Substitutions in a nanobody directed at a Pseudomonas tetratricopeptide repeat protein

The target, a tetratricopeptide repeat protein (or one domain of it) from an unclassified Pseudomonas, had the sequence MPTYYHLGLALTDLGQYREAAEAFSTGLQRQPDYAWAYYARGIAYDHLGDKDDAKADFMKFSQIANKKYVLEEQKAKLAEYRISMP

The starting binder, a 125-residue nanobody, had the sequence QVQLVESGGGSVQAGGSLRLSCAASGYTSGINAFGWFRQAPGKEREGVAALILGLGKSYYADSVKGRFTVSLDNAKNTVYLQMNSLKPEDTALYYCAASFLYRTDDGYKEPYRYWGQGTQVTVSA

The predicted pose of the binder on its target:
């Protein structure tokens, strides 16, 4: 998972959003509880205009993430999709 | 700690070539990723190229694919960006970046922790 998470983040910085989503998906097959990979894949889908897939990933992130590490930036992005993280 | 020093920037006419260098020093054995970024005046910094050492693969932004090539000289701990067929829109401050592999799920991670000071590339028409 960590290598594929790192790749997905690098691909996002390159504007390669579909490839980033694929990298995150590969990592999630191996470690499906890696909360921040769902958030990062959601960001990639958001850039692609794939709103349903983005919302599904942000929802999963909201359900499994350790809330003490979630900052206002992430909460604001989730709010765009009507997902609340108190 | 990792220190990154870029060099090789300069001025060139459109169609020309430049090779940027990024010398890494410090605890370099743990580096998993190198990246090249650029920032033109009044624009956001954008990724240009990435090298993921754990996969042995390089990746490029669409705007530079086929023209730019990233490579690594392990013996010198130096990453290169070969820039061919340069265009005026390639004019920017170019940064080298690097990071170790992340091991924990304790927050959003940036792909690169260490950054150089940048080297200027100016491409005239």
């Amino acid at each position: 998972m960590p290598t594929y998470y790192h790749l997905g983040l690098a691909l996002t910085d390159l504007g390669q959003y579909r490839e980033a989503a694929e990298a995150f998906s590969t990592g999630l097959q191996r470690q499906p509880d890696y909360a921040w990979a769902y958030y990062a894949r959601g960001i990639a889908y958001d850039h692609l205009g794939d709103k349903d897939d983005a919302k599904a990933d942000f929802m999963k992130f909201s359900q499994i993430a350790n809330k003490k590490y979630v900052l206002e930036e992430q909460k604001a992005k989730l709010a765009e999709y009507r997902i609340s993280m108190p | 700690q990792v220190q990154l020093v870029e060099s090789g920037g300069g001025s060139v006419q459109a169609g020309g070539s430049l090779r940027l260098s990024c010398a890494a020093s410090g605890y370099t054995s743990g580096i998993n990723a190198f990246g090249w970024f650029r920032q033109a005046p009044g624009k956001e910094r954008e990724g240009v190229a990435a090298l993921i050492l754990g996969l042995g693969k390089s990746y490029y932004a669409d705007s530079v694919k086929g023209r730019f090539t990233v490579s690594l000289d392990n013996a010198k701990n130096t990453v290169y960006l070969q820039m061919n067929s340069l265009k005026p829109e390639d004019t920017a401050l170019y940064y080298c970046a690097a990071s170790f592999l992340y091991r924990t799920d304790d927050g959003y991670k940036e792909p690169y922790r260490y950054w150089g000071q940048g080297t200027q590339v100016t491409v005239s028409a």

The site centred on the target's first helix, including His6, Leu7, Leu11 and Asp13, and extended to the region around Trp36 and Tyr69. The binder met it with framework residues and its loops CDR1, CDR2 and CDR3. Residues are numbered sequentially along each chain, not by an antibody scheme. All structures and binding effects described here were computed, and none was measured in a laboratory. Each mutant was made from the running best, initially the starting binder, and compared with it.

With tryptophan in place of Tyr108, the binder was predicted to be far weaker. This CDR3 tyrosine had rested against the target's Leu9, Trp36 and Tyr39. The mutant could not be placed reliably, so a poor fit of the larger ring is only an inference.

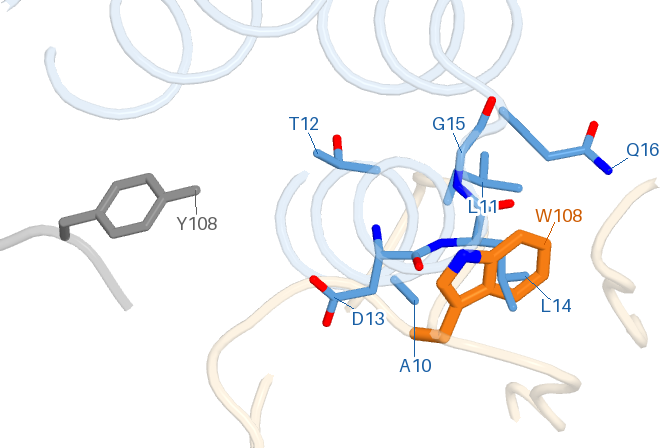
Tryptophan in place of Tyr108, overlaid on the earlier pose, with the old side chain gray, the new one orange and target residues Ala10 to Gln16 blue. The close-ups each come from a single predicted structure, whose polar contacts are dashed; a bond that most other predictions lack is treated as absent in the text.

Valine in place of Asp106 was expected to decrease binding sharply. The aspartate had lain against the target's Tyr69. Valine removed its charge and hydrogen-bonding capacity, but no dependable pose emerged to show which mattered.

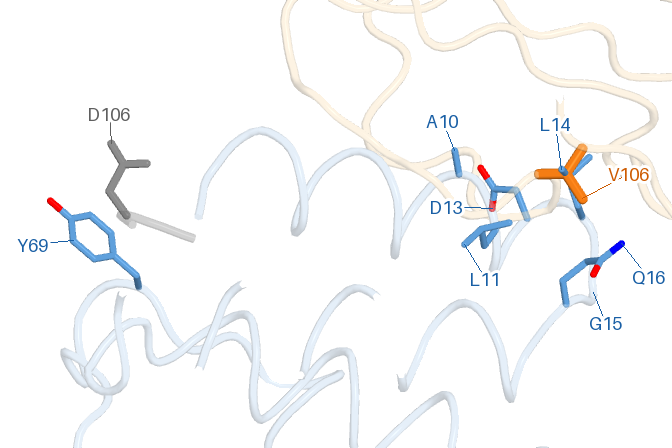
Valine in place of Asp106, overlaid on the earlier pose, with target residues including Asp13, Leu14 and Tyr69.

A mutant with glycine in place of Asp105, alanine in place of Gly107 and glutamine in place of Pro111 had a much looser predicted hold. Asp105 had hydrogen-bonded to the target backbone at Ala35 and Trp36, and Gly107 had only grazed the target. Pro111 had contacted Leu9 and made a backbone hydrogen bond to His6. Changing glycines and prolines can reshape a loop, but the pose was uncertain and no single substitution could be blamed.

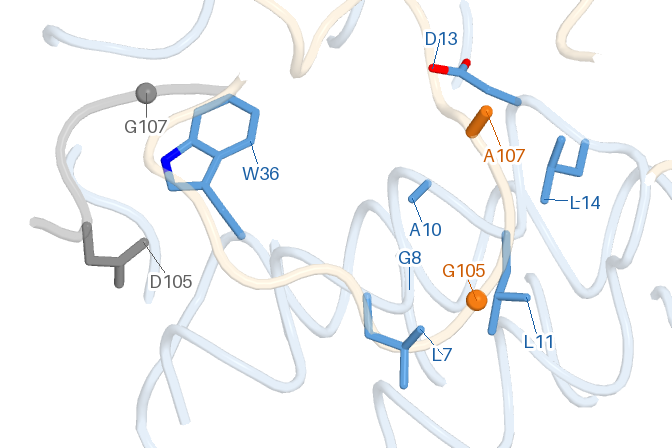
Glycine in place of Asp105 and alanine in place of Gly107, overlaid on the earlier pose, with target residues including Leu7, Asp13 and Trp36.

Phenylalanine in place of Asp105 gave a far weaker binder in the prediction. Again no pose was trustworthy. Like glycine, phenylalanine has no side-chain group to accept hydrogen bonds from the target backbone, which may have mattered in this arrangement of CDR3.

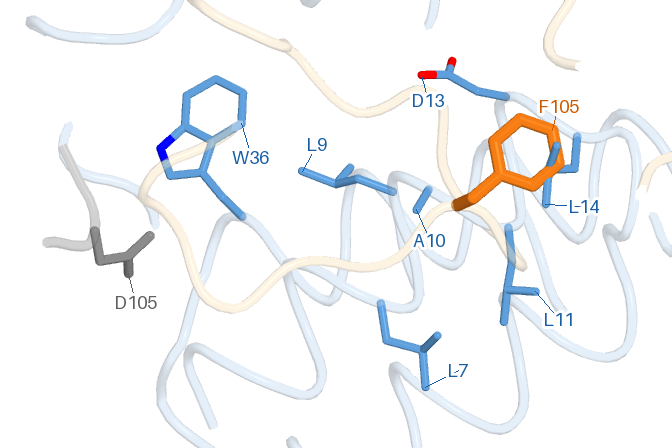
Phenylalanine in place of Asp105, overlaid on the earlier pose, with target residues including Leu9, Asp13 and Trp36.

With lysine in place of Tyr112, binding was expected to increase, and this mutant became the running best. The tyrosine had only brushed the target's Ala10 and Asp13, and the lysine made no consistent contact. However, the pose shifted. The binder's Ser99 gained a hydrogen bond to His6, and Leu101 settled against Tyr5 and Tyr34, while Asp105 left Tyr34 and Ala35, and Tyr108 left Leu9. The benefit therefore appeared to be indirect.

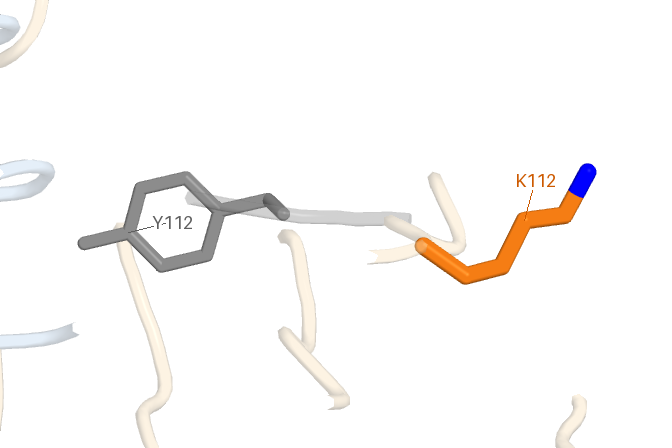
Lysine in place of Tyr112, with the old binder overlaid on the new pose and no target residue near enough to be drawn.

Serine in place of Gly54 made the modelled hold neither tighter nor looser. The glycine in CDR2 had scarcely reached the target's Thr3, whereas serine lay against it and formed a hydrogen bond. Such a bond may merely replace one with water, and the substitution was not kept.

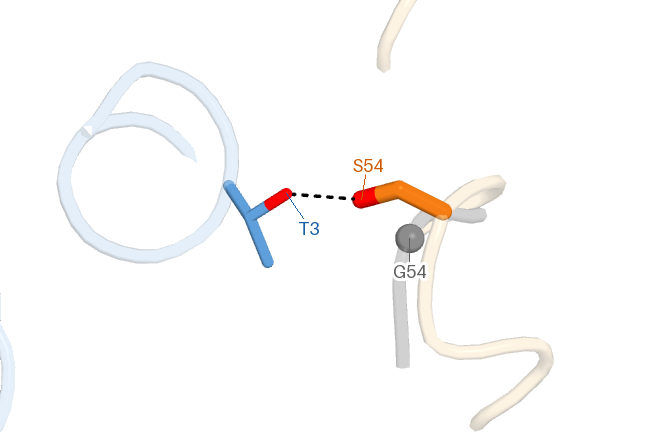
Serine in place of Gly54, beside target Thr3.

Histidine in place of Ala33, aspartate in place of Tyr59 and tyrosine in place of Ser99 together gave a weaker predicted binder. His33 gained a hydrogen bond to the target's His6, and Tyr99 bonded to Asp13 where serine had bonded to His6. Asp59 still touched Leu11 but lost the tyrosine's contact with Leu7. A charge beside these target leucines was a plausible liability, though it was not tested alone.

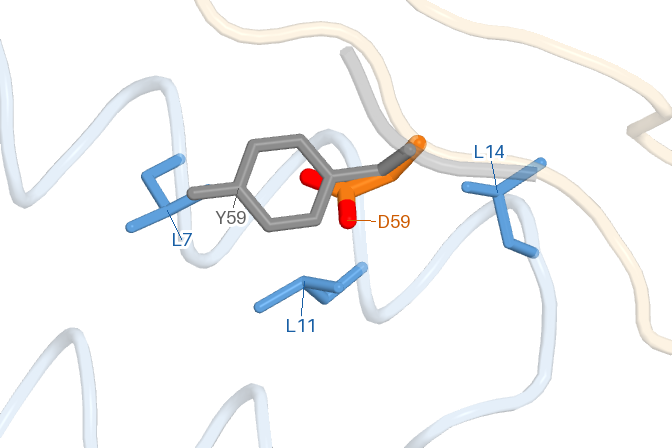
Aspartate in place of Tyr59, with target Leu7, Leu11 and Leu14.

With asparagine in place of both Ile52 and Ser99, and tyrosine in place of Arg113, binding was expected to fall steeply. Asn52 traded nonpolar contact with the target's Leu7 for a hydrogen bond to the backbone of Thr3, while Asn99 kept the bond to His6. Tyr113 reduced a salt bridge with Asp13 to a hydrogen bond. The changes at 52 and 113 could each have contributed.

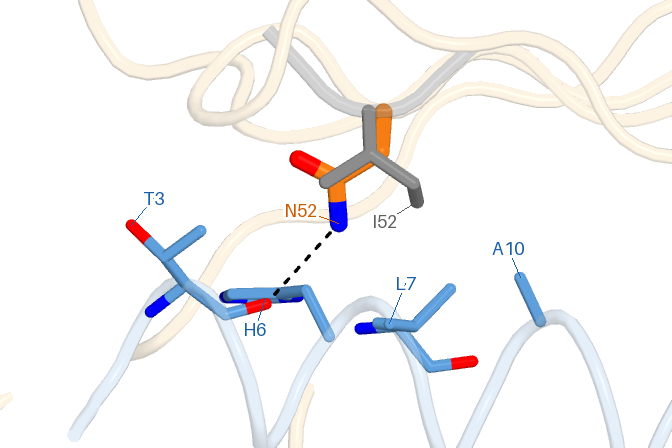
Asparagine in place of Ile52, with target Thr3, His6, Leu7 and Ala10.

Proline in place of Leu55 loosened the predicted hold. The leucine had spanned the target's Thr3 and Leu7, whereas proline reached only Thr3, and the bond from the binder's Ser99 to His6 also disappeared. The shorter side chain probably covered this surface less well.

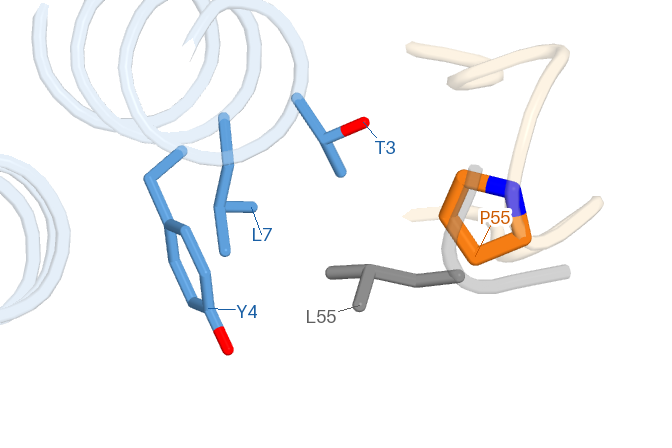
Proline in place of Leu55, with target Thr3, Tyr4 and Leu7.

Isoleucine in place of Ser99 left the binder weaker in the prediction. It lay against the target's His6 but could not form serine's hydrogen bond. New contacts elsewhere in CDR3 did not compensate, suggesting that a bulky nonpolar group suited this position poorly.

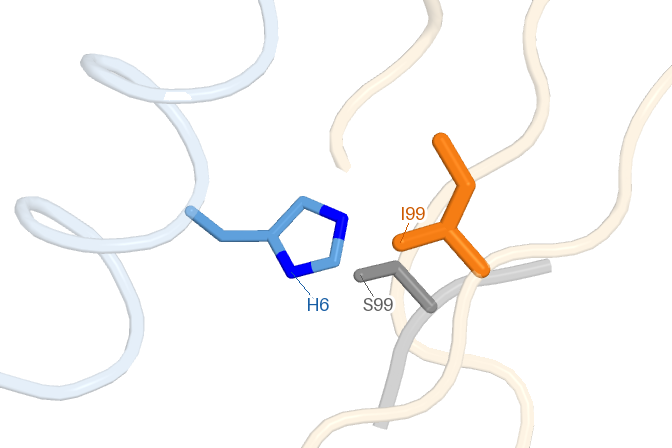
Isoleucine in place of Ser99, beside target His6.

With isoleucine in place of Leu55, binding was expected to decrease. The isomer made only marginal contact with the target's Thr3 and Leu7, both of which leucine had covered. Together with the proline mutant, this suggested that leucine's reach and shape mattered beyond its hydrophobicity.

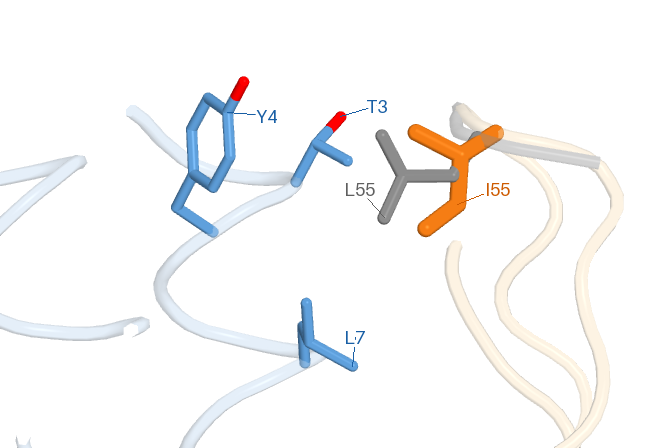
Isoleucine in place of Leu55, with target Thr3, Tyr4 and Leu7.

Phenylalanine in place of Arg113 gave a looser modelled hold. The salt bridge with the target's Asp13 was lost, and the ring hardly met that residue. Contacts also shifted elsewhere in CDR3, but the simplest reading, consistent with the earlier mutant carrying tyrosine here, was that Asp13 favored a positively charged partner.

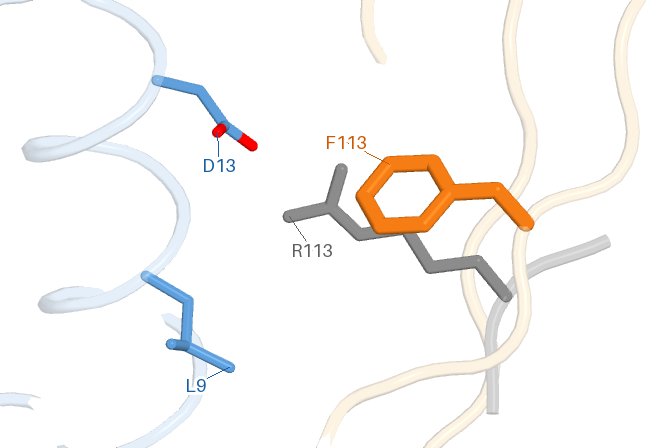
Phenylalanine in place of Arg113, with target Leu9 and Asp13.

Threonine in place of Ile52 produced a far weaker predicted binder. Contact with the target's Leu7 vanished, and threonine only skimmed His6 and Ala10. The binder's Ser99 also lost its bond to His6, and Leu101 left Pro2 and Tyr34. As with asparagine, a polar group seemed a poor replacement for nonpolar contact with Leu7.

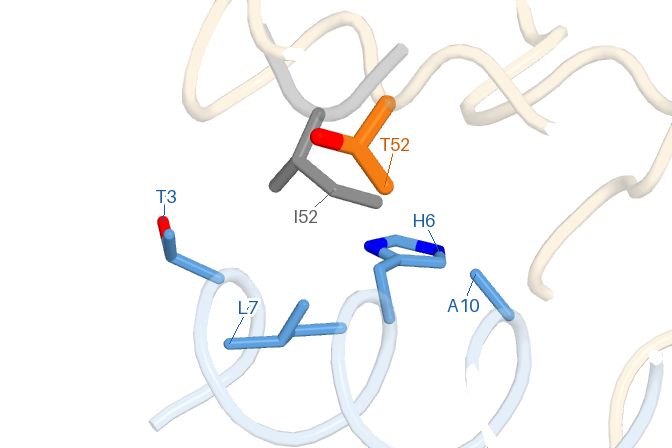
Threonine in place of Ile52, with target Thr3, His6, Leu7 and Ala10.

With valine in place of Glu110, binding was expected to increase, and the mutant became the running best. Glutamate had lain against the target's Trp36, whereas valine contacted both Trp36 and Tyr69. The binder's Tyr108 gained contact with Trp36 and Asn66, and Leu101 moved from Tyr5 and Tyr34 to His6. A nonpolar side chain probably suited the aromatic rings better than a carboxylate. The gain came despite loss of the hydrogen bond from Ser99 to His6, so that bond was not essential.

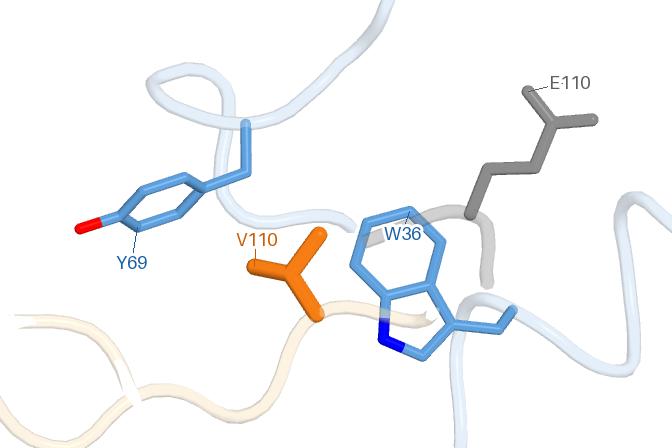
Valine in place of Glu110, with the old binder overlaid on the new pose, beside target Trp36 and Tyr69.

Aspartate in place of Asn32, leucine in place of Phe100 and arginine in place of Thr104 together tightened the predicted hold, and all three were carried into the running best. Asp32 lay against the target's His6 as asparagine had, and position 100 remained at the fringe of that residue. Arg104 kept threonine's contact with Tyr69 but not its hydrogen bond. These contacts did not explain the gain, and no substitution could be credited individually.

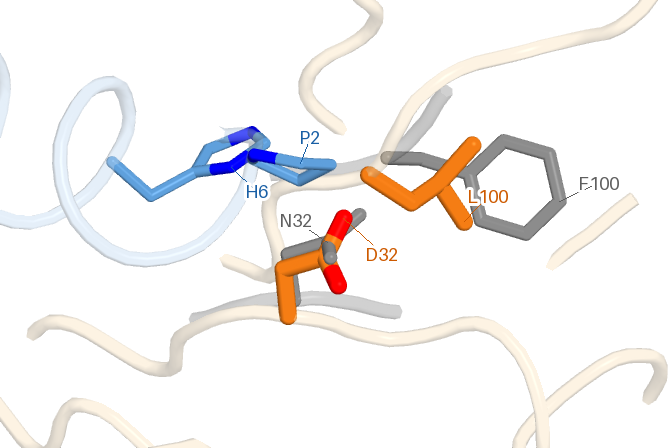
Aspartate in place of Asn32 and leucine in place of Phe100, with target Pro2 and His6.

Methionine in place of Pro111 made the binder weaker in the prediction. Proline had rested on the target's Tyr5 and Trp36, while methionine kept Tyr5 but exchanged Trp36 for Leu9. Despite some new contacts, the binder lost the salt bridge from Asp106 to Lys68 and the backbone hydrogen bond from Lys109 to Trp36. The rigid proline may have held CDR3 in shape, which would also fit the earlier mutant containing glutamine here.

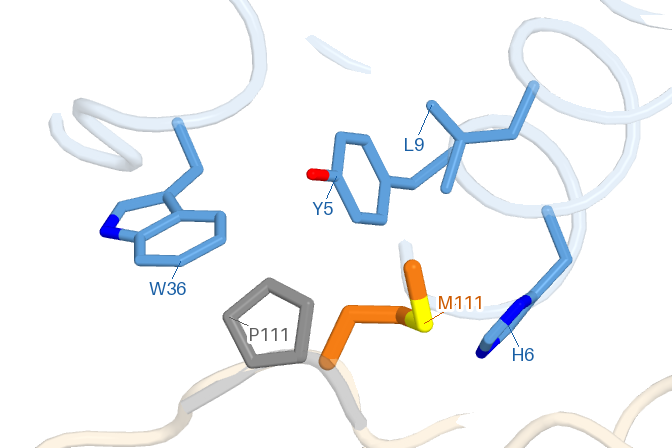
Methionine in place of Pro111, with target Tyr5, His6, Leu9 and Trp36.

With valine in place of Ile52, binding was expected to stay level, and the running best was unchanged. Valine preserved the contact with the target's Leu7, which the binder's Leu55 now also reached. Because valine resembles threonine in size and shape, the contrast suggested that nonpolar character mattered more than length, although the two were tested in different backgrounds.

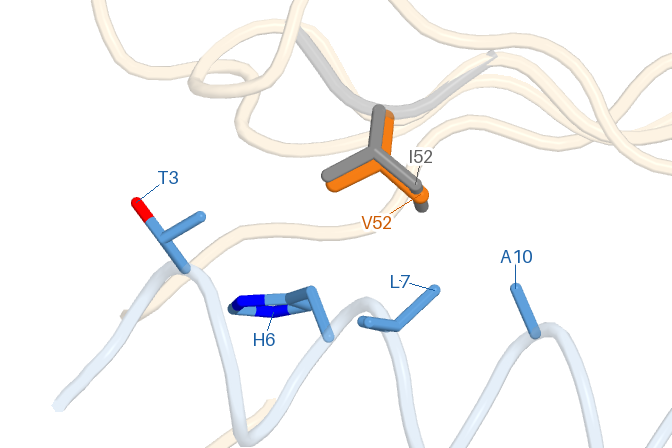
Valine in place of Ile52, with target Thr3, His6, Leu7 and Ala10.

Aspartate in place of Ser99 left the predicted hold about the same and was not kept. Serine by then only grazed the target's His6, and aspartate's closer contact brought no evident benefit. The position appeared to tolerate this small polar residue.

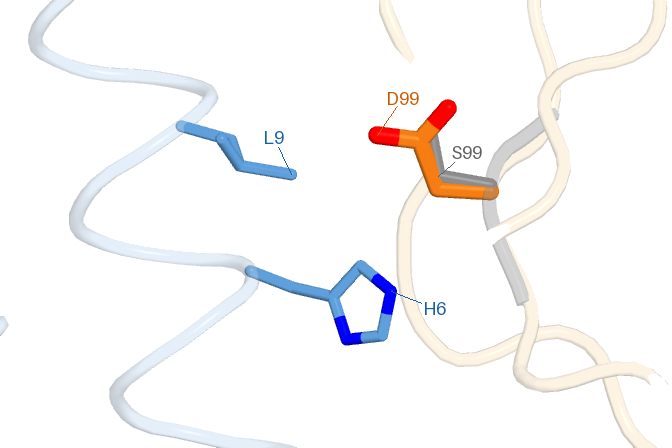
Aspartate in place of Ser99, with target His6 and Leu9.

The best design overall carried Asp32, Leu100, Arg104, Val110 and Lys112. It was predicted to bind far better than the starting binder, with a confidently modelled interface. Its sequence was QVQLVESGGGSVQAGGSLRLSCAASGYTSGIDAFGWFRQAPGKEREGVAALILGLGKSYYADSVKGRFTVSLDNAKNTVYLQMNSLKPEDTALYYCAASLLYRRDDGYKVPKRYWGQGTQVTVSA

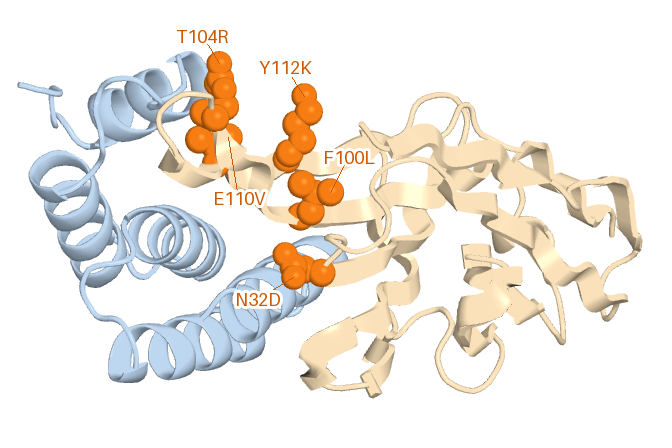
The whole final complex, with the target pale blue, the binder pale orange and the side chains that differ from the start as orange spheres.

Along the target's first helix, the predictions favored nonpolar cover of Leu7 and Leu11: isoleucine or valine at binder position 52, with Tyr59 alongside, and leucine at 55 against Thr3. The target's Asp13 was best met by a positive charge, supplied by Arg113. The binder's Asp32 and Leu101 lay against His6, while framework Phe37 and Gly47 at Asp13, and Tyr60 at Gln16, gave contacts that were never varied.

Around the target's Trp36 and Tyr69, the predictions favored tyrosine at binder position 108, a small nonpolar residue at 110 and proline at 111, with Asp106 paired with the target's Lys68. Lysine was preferred to tyrosine at 112, apparently through its effect on the pose. They disfavored polar residues at 52, proline or isoleucine at 55, bulky nonpolar groups at 99 and aromatic rings at 113, as well as phenylalanine at 105, valine at 106 and tryptophan at 108 in the starting pose. An added hydrogen bond or contact did not by itself improve predicted binding.